Engineer: The target is a bulb-type lectin domain-containing protein from Actinomycetes, possibly just one domain of it, and the binder is a nanobody.

Target sequence: MFKVHRSMAVAVAAVTLALGGMTAGGAQAAMVAQTEQSATVIQAAPEAQLRGDLILHAEDPANILEQNEAWVSPNGRASLIMQGDGNLVLYCDGEPVWQARDVWPNGYVAVFQSDGNFVVYDIDGNPIWASNTAGQGAYLAVQNDCNVVIYDRNGVPIWHTNTAS

Starting nanobody: QVQLVESGGGLVQAGGSLRLSCAASGSISNVLIQGWYRQAPGKQRELVAAIFMHGSTNYADSVKGRFTISRDNAKNTVYLQMNSLKPGDTAVYYCNLKQLEGGRLDNYWGQGTQVTVSS

Co-folded model of the target and the binder:
């Protein structure tokens, strides 16, 4: 079950994330070790007929990823994970396709904030990475095409991982 | 706007236990991290333990297995259970609360409570 926004009528349940533990990707080494201890997916279960993306609105106070938590697109292809090794990594179909530059190994929590910025903080609360979308970002989408995009209030993309496939 | 009040410090023999409490009051919202720091004479303040909004915890290596941070949201109170205390744990312990207000992470600190561990 992925994280439920207050505007969504979807029940939230913990879901065991089954990771492809035999991949040779460097960023996935920590994920392989974690397949013996299930990662908790913090979001509502997507309905099988859902065609939209996972949408996080800036005004929702629950837009937080702590270590070993994931935001997952409704079709299951995209997983944005705050990893236990301190890296923020996007996986597409189980393959690492993007990471937040210079976060590893110090990332502890990622927040899509009410000011529209997407920020990773270290354990002491220092910002160590940001999308730099403060004042403009309206919603963050974890998309079924494996892109992660921040849009302004007019639906114009203003930041993305550039990982659509 | 947020006040933190620590209690539970004192003098204890090595091997003993103490439980610190930190009660928070005021305009509490969007609390990202709560924790305990300590500062011994002549040393820099160091993180001891932290607890995050969803309940994840982190500990300084020097206290792992001996100290436990916990939280009672109904009482707006964070605790530090300190077991197997050593003279090296002697310090002033400070409660800390970090909350996100718009795009700014605001830090709030308690006044500190002395913990003294005698041989």
């Amino acid at each position: 079950m992925f994280k439920v926004h207050r505007s969504m009528a979807v029940a939230v349940a913990a879901v065991t994330l089954a990771l492809g533990g035999m991949t040779a990707g460097g960023a996935q080494a920590a994920m392989v070790a974690q397949t013996e201890q299930s990662a908790t997916v913090i979001q509502a279960a997507p309905e099988a007929q859902l065609r939209g993306d996972l949408i996080l609105h800036a005004e929702d106070p629950a837009n937080i990823l702590e270590q070993n938590e994931a935001w997952v697109s409704p079709n299951g292809r995209a997983s944005l994970i705050m990893q236990g090794d301190g890296n923020l990594v996007l996986y597409c179909d189980g393959e690492p396709v993007w990471q937040a530059r210079d976060v590893w190994p110090n990332g502890y929590v990622a927040v899509f904030q009410s000011d529209g910025n997407f920020v990773v903080y270290d354990i002491d609360g220092n910002p160590i990475w940001a999308s730099n979308t403060a004042g403009q970002g309206a919603y963050l989408a974890v998309q079924n095409d494996c892109n992660v995009v921040i849009y302004d209030r007019n639906g114009v993309p203003i930041w993305h991982t550039n990982t659509a496939s | 706007q947020v006040q933190l009040v620590e209690s539970g410090g004192g003098l204890v023999q090595a091997g003993g236990s103490l439980r610190l409490s930190c009660a928070a009051s005021g305009s509490i919202s969007n609390v990202l991290i709560q924790g305990w720091y300590r500062q011994a004479p002549g040393k820099q303040r160091e993180l001891v333990a932290a607890i995050f909004m969803h309940g994840s915890t982190n500990y300084a290596d020097s206290v792992k297995g001996r100290f436990t941070i916990s939280r009672d949201n109904a009482k707006n109170t964070v605790y530090l259970q300190m077991n197997s205390l050593k003279p090296g744990d002697t310090a002033v312990y400070y409660c800390n609360l970090k909350q996100l207000e718009g795009g700014r992470l605001d830090n709030y600190w308690g006044q500190g409570t002395q913990v003294t561990v005698s041989s």

Where is the site?

Analyst: It spans target strands carrying I64, E66, E69, Y108, V109, V111, Q113 and Y121, and loop residues including I123, D124 and G125. Numbering is sequential along each chain, with no antibody scheme. All structures and binding effects here are computed, not measured. Each round is compared with the reference, the best design so far.

Engineer: The binder's L100, in CDR3, rests against the target's Q113. True or false: L100I would boost affinity.

Analyst: False; predicted affinity goes down. I100 keeps Q113 and adds the target's Y121, but the binder's L32 loses the target's V111. Branching nearer the backbone may disturb the neighbouring packing.

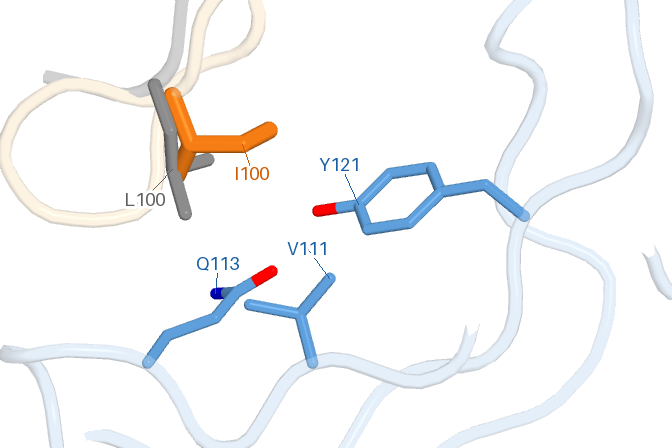
L100I near the target's V111, Q113 and Y121, with the old side chain gray, the new one orange and target residues blue. Here and below, any dashes link polar atoms that lie close in one sampled model; only those that persist from model to model count as bonds in the text.

Engineer: In CDR2, H54 touches the target's I64 and hydrogen-bonds to E66 and E69. Should I prioritize H54R?

Analyst: Yes; predicted binding rises, and this becomes the reference. R54 keeps its backbone bond to E66, hydrogen-bonds to the backbone of I64 and forms a salt bridge with E69. A long, positively charged side chain probably suits this acidic patch.

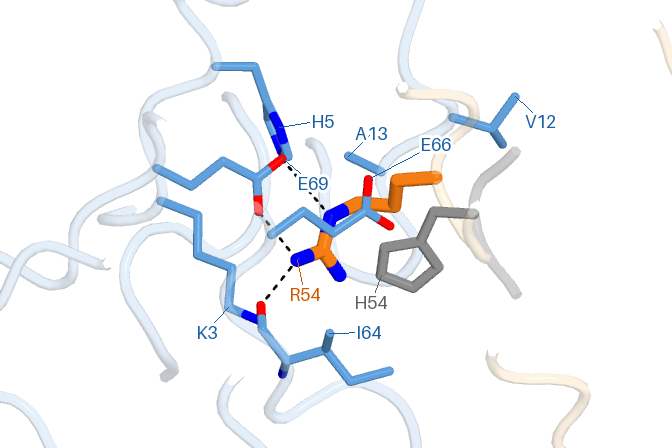
H54R with the target's I64, E66 and E69.

Engineer: T57, also in CDR2, has no lasting contact with the target. Tell me plainly whether T57V helps or harms.

Analyst: Neither, really, in the prediction, so T57 stays. Valine makes no lasting contact either. The binder's L100 picks up the target's V111, without evident benefit.

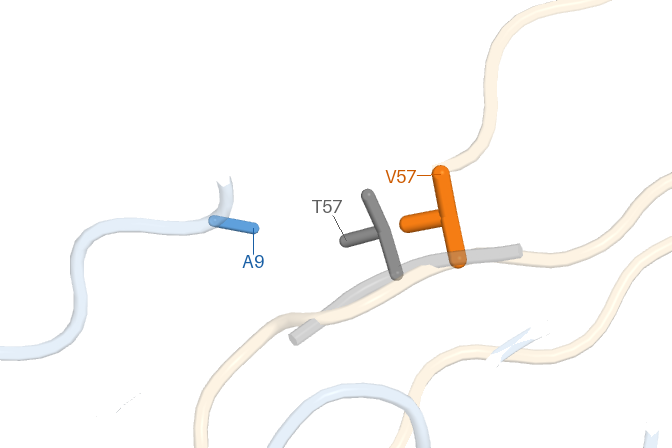
T57V with the target's A9.

Engineer: L32, in CDR1, lies against the target's I64, V109 and Y121, N58 against Y108 and I123, and L100 against Q113. Evaluate L32D/N58M/L100Y: better binder, worse or equivalent?

Analyst: A far worse binder, as modelled, with no reliable placement on the target. Burying aspartate among hydrophobic residues could be costly, but the round cannot separate the three mutations.

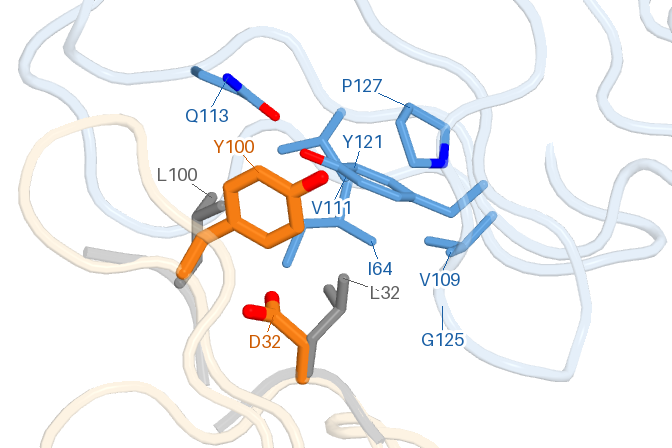
L100Y and L32D overlaid on the reference pose, near the target's I64, V109, V111, Q113 and Y121.

Engineer: In CDR2, F52 sits against the target's E66, Y108, V109 and I123, G55 grazes E66, and S56 hydrogen-bonds to it. Is F52Y/G55T/S56R an upgrade?

Analyst: No, a large predicted downgrade, and the binding arrangement becomes uncertain. Every mutation adds bulk around E66, so crowding is plausible, though none can be singled out.

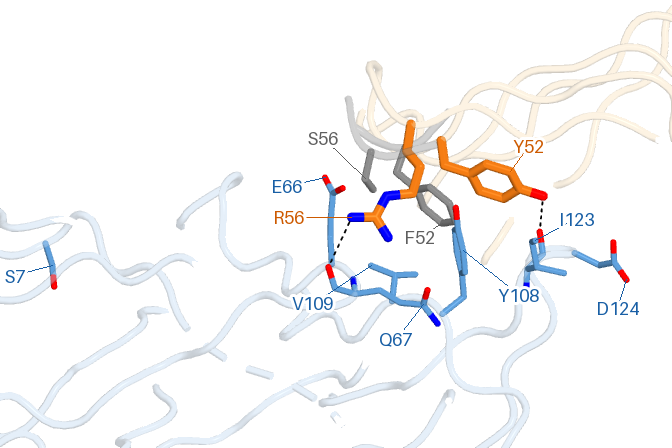
F52Y and S56R with the target's E66, Q67, Y108, V109 and I123.

Engineer: R54 bonds to the target's I64 backbone and E66, and pairs with E69. Is R54M harmful or helpful to the complex?

Analyst: Very harmful, by prediction; no convincing complex emerges. Methionine is long but cannot form the salt bridge or donate side-chain hydrogen bonds, which histidine and arginine both can. Polar bonding seems to matter more than length.

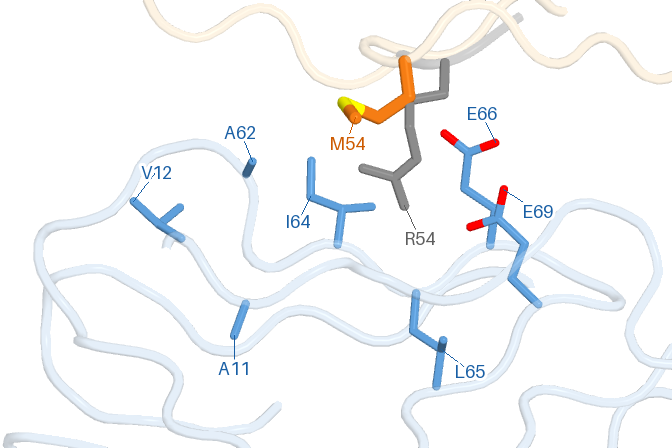
R54M with the target's I64, L65, E66 and E69.

Engineer: F52 has its ring against the target's E66, Y108, V109 and I123. True or false: F52R would raise affinity.

Analyst: False; computed affinity falls. R52 gains a hydrogen bond to Q67 but loses I123. New contacts nearby, including a bond from the binder's N58 to the target's Y108, do not compensate. This largely hydrophobic spot probably prefers a ring to a charge.

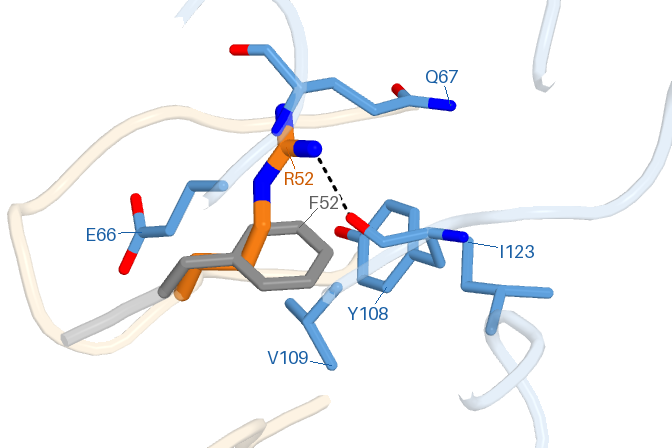
F52R with the target's E66, Q67, Y108, V109 and I123.

Engineer: N30, in CDR1, has no regular target contact, L32 meets I64, V109 and Y121, and L100 meets Q113. Should I prioritize N30Y/L32F/L100M?

Analyst: No, deprioritize it; predicted binding falls sharply. The binder shifts position. Y30 reaches the target's P61, M100 keeps Q113, and F32 holds I64 but trades V109 and Y121 for V111. The larger rings may displace CDR1, though no mutation is isolated.

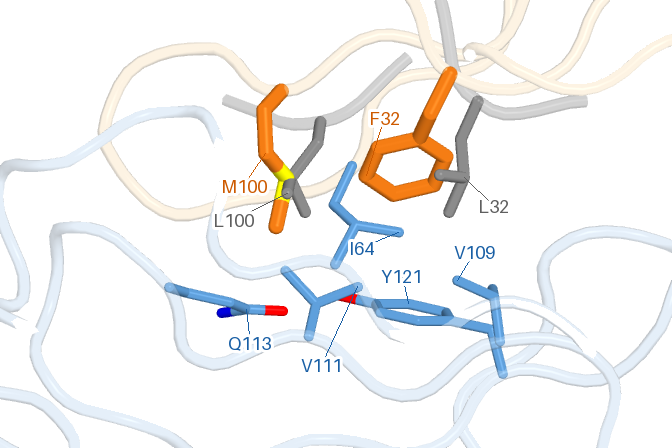
L32F and L100M with the target's I64, V109, V111, Q113 and Y121.

Engineer: L100 still leans on the target's Q113. Plainly, does L100G help or harm?

Analyst: It harms predicted binding greatly, leaving no dependable pose. Glycine removes the side chain and may loosen CDR3. Since isoleucine also falls short, leucine's particular shape seems to count.

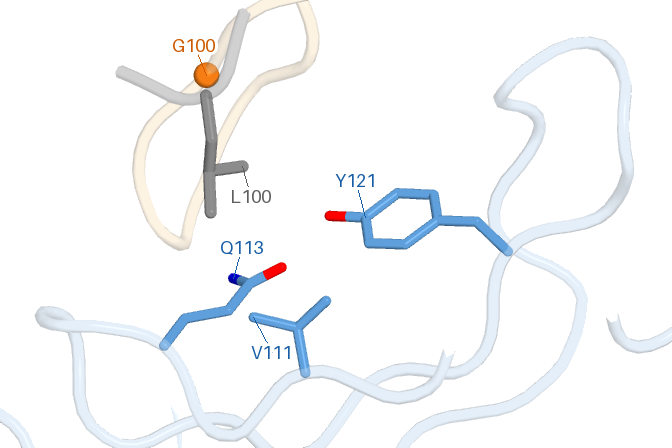
L100G overlaid on the reference pose, near the target's V111, Q113 and Y121.

Engineer: L32 contacts the target's I64, V109 and Y121. How do you evaluate L32I?

Analyst: A better binder in the model, and the new reference. I32 keeps I64 and V109 and gives up Y121, so the contacts alone do not explain the gain. Branching near the backbone may fit this hydrophobic patch more snugly.

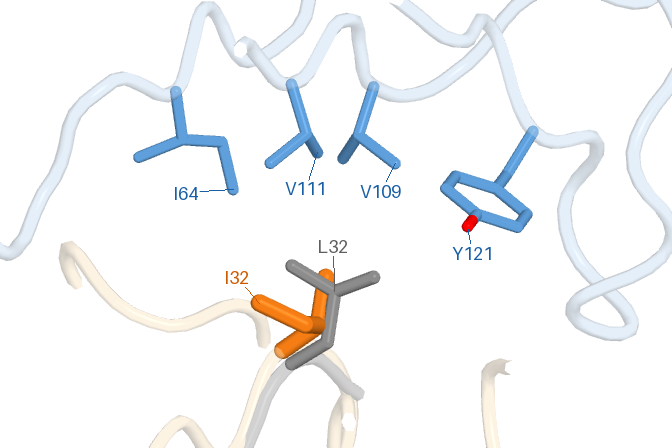
L32I with the target's I64, V109, V111 and Y121.

Engineer: R54 now also touches the target's I42, alongside its bonds to I64, E66 and E69. Is R54A an upgrade?

Analyst: No, a steep predicted downgrade, with no trustworthy docking. Alanine gives up both reach and charge. As with methionine, the likely cost is the polar link to E69.

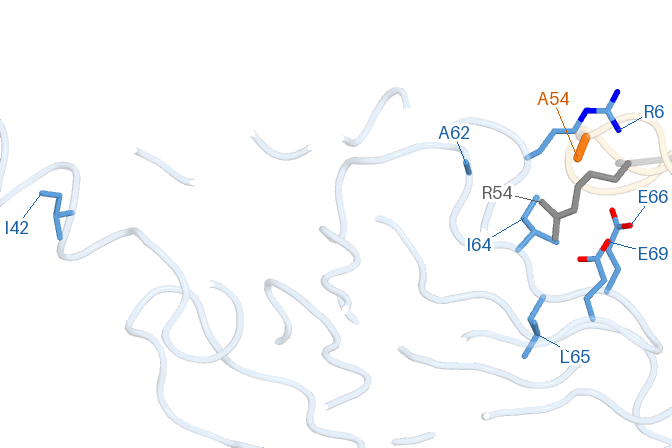
R54A with the target's I42, I64, E66 and E69.

Engineer: K98, in CDR3, lies along the target's D124 and G125. Is K98P harmful or helpful?

Analyst: Strongly harmful in the prediction, which finds no clear binding mode. Proline removes a positive charge near D124 and restricts the backbone at the base of CDR3. Either could be responsible.

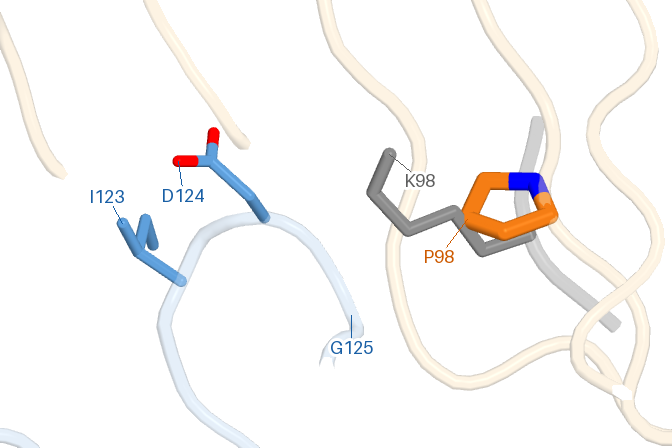
K98P overlaid on the reference pose, near the target's I123, D124 and G125.

Engineer: G103, in CDR3, only brushes the target's Q113, D115 and Y121. True or false: G103N would boost affinity.

Analyst: False; expected affinity drops steeply. N103 makes a backbone hydrogen bond to Q113 and touches D115, but the binder's F52 loses V109 and its N58 loses I123. The loop may need glycine's flexibility or small size to let the rest of the binder settle.

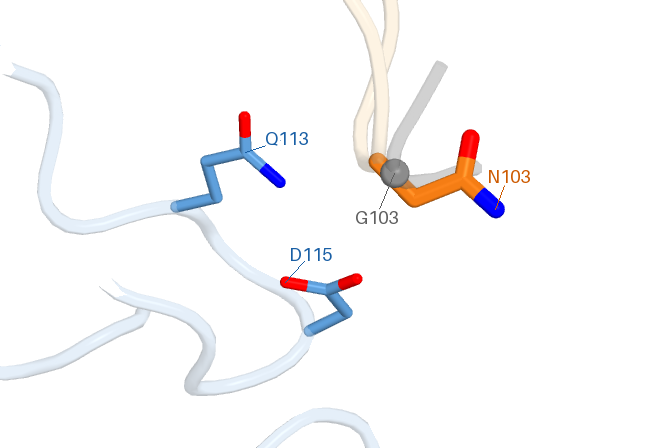
G103N with the target's Q113 and D115.

Engineer: I32 rests on the target's I64 and V109. Should I prioritize I32V?

Analyst: No particular reason; predicted binding is about unchanged, so I32 stays. V32 keeps the same partners, and the binder's L100 gains the target's V111. Valine branches where isoleucine does, which supports the idea that this shape suits the position.

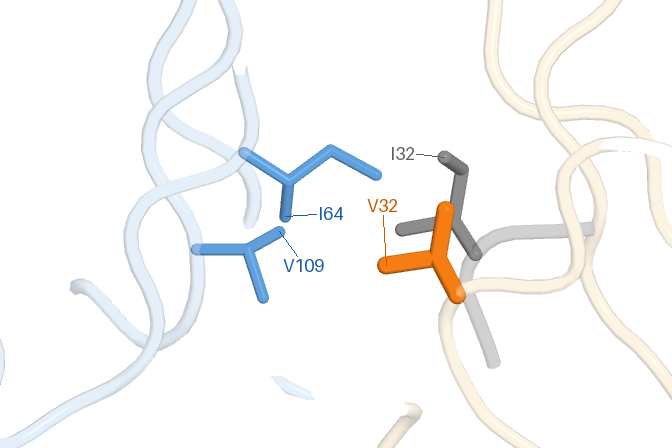
I32V with the target's I64 and V109.

Engineer: F52 contacts the target's E66, Y108, V109 and I123. M53 touches A62 and I64, with a backbone bond to E66, and R54 links I42, I64, E66 and E69. Does F52V/M53A/R54N help or harm?

Analyst: It harms predicted binding severely, and the pose is unresolved. Shrinking three consecutive side chains probably strips much of CDR2's grip. That fits the earlier losses at 52 and 54, but says little about M53A alone.

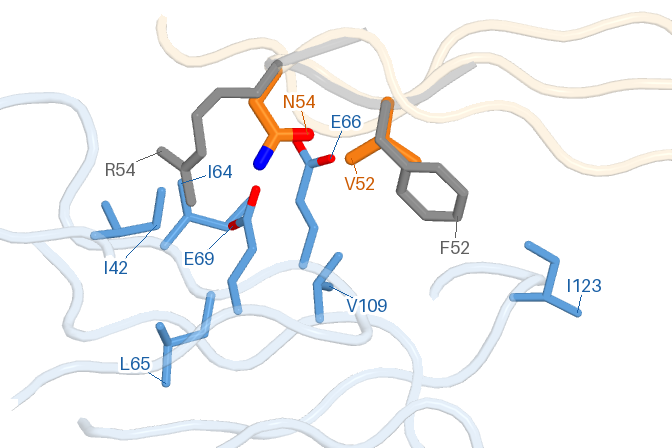
R54N and F52V overlaid on the reference pose, near the target's I64, E66, E69, V109 and I123.

Engineer: M53 meets the target's A62, I64 and E66, N58 touches I123, and Q99, in CDR3, has no stable contact. Evaluate M53L/N58K/Q99K.

Analyst: A better binder by prediction, and all three are carried into the reference. L53 keeps only the backbone bond to E66. K58 leaves I123, hydrogen-bonds to Q67 and lies against Y108, while K99 makes no stable contact. Lysine's reach at 58 or added positive charge near an acidic site could help, but the credit belongs to the set.

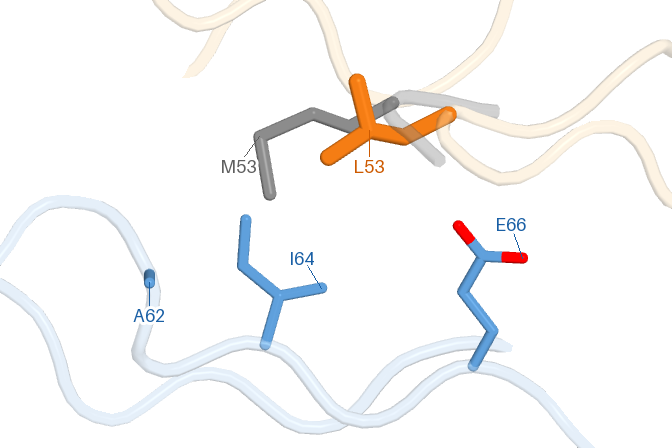
M53L with the target's A62, I64 and E66.

Engineer: S56 hydrogen-bonds to the target's E66. Is S56H an upgrade?

Analyst: No, more of a sidegrade in the model, so S56 stays. H56 keeps that bond and adds contact with E69. Preserving the bond may be all that is needed here.

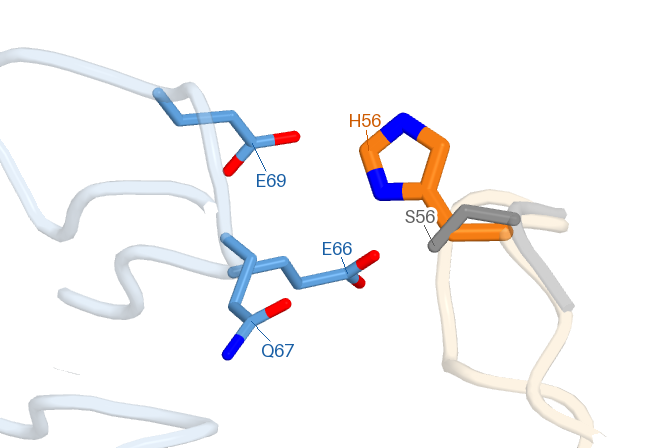
S56H with the target's E66, Q67 and E69.

Engineer: Which design comes out best overall?

Analyst: The one carrying L32I/M53L/H54R/N58K/Q99K. It is predicted to bind far better than the start, with a confidently modelled interface.

Final nanobody: QVQLVESGGGLVQAGGSLRLSCAASGSISNVIIQGWYRQAPGKQRELVAAIFLRGSTKYADSVKGRFTISRDNAKNTVYLQMNSLKPGDTAVYYCNLKKLEGGRLDNYWGQGTQVTVSS

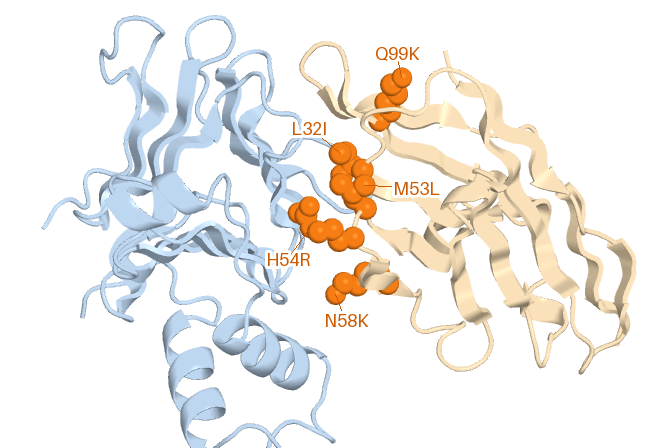
The whole final complex, with the target pale blue, the binder pale orange and side chains that differ from the start as orange spheres.

Engineer: What does this target want from a binder?

Analyst: At the target's E66 and E69, the predictions favor polar bonding from CDR2: arginine at 54 for the salt bridge, backbone bonds from 53 and 54, and a hydrogen-bonding serine or histidine at 56. Beside that, they favor hydrophobic packing, with phenylalanine at 52 against Y108, V109 and I123, and isoleucine or valine at 32 against I64 and V109. L53, K58 and K99 are supported only as a group.

In CDR3, they favor lysine at 98 beside the target's D124, leucine at 100 against Q113, and glycine at 103. The binder's Y37, L47 and L105 also meet the target's stretch from Y121 to G125, though no round tests them.

They argue against nonpolar side chains at 54, arginine at 52, proline at 98, isoleucine or glycine at 100, and asparagine at 103. A new contact is no guarantee of better predicted binding, especially when hydrophobic packing is lost in exchange.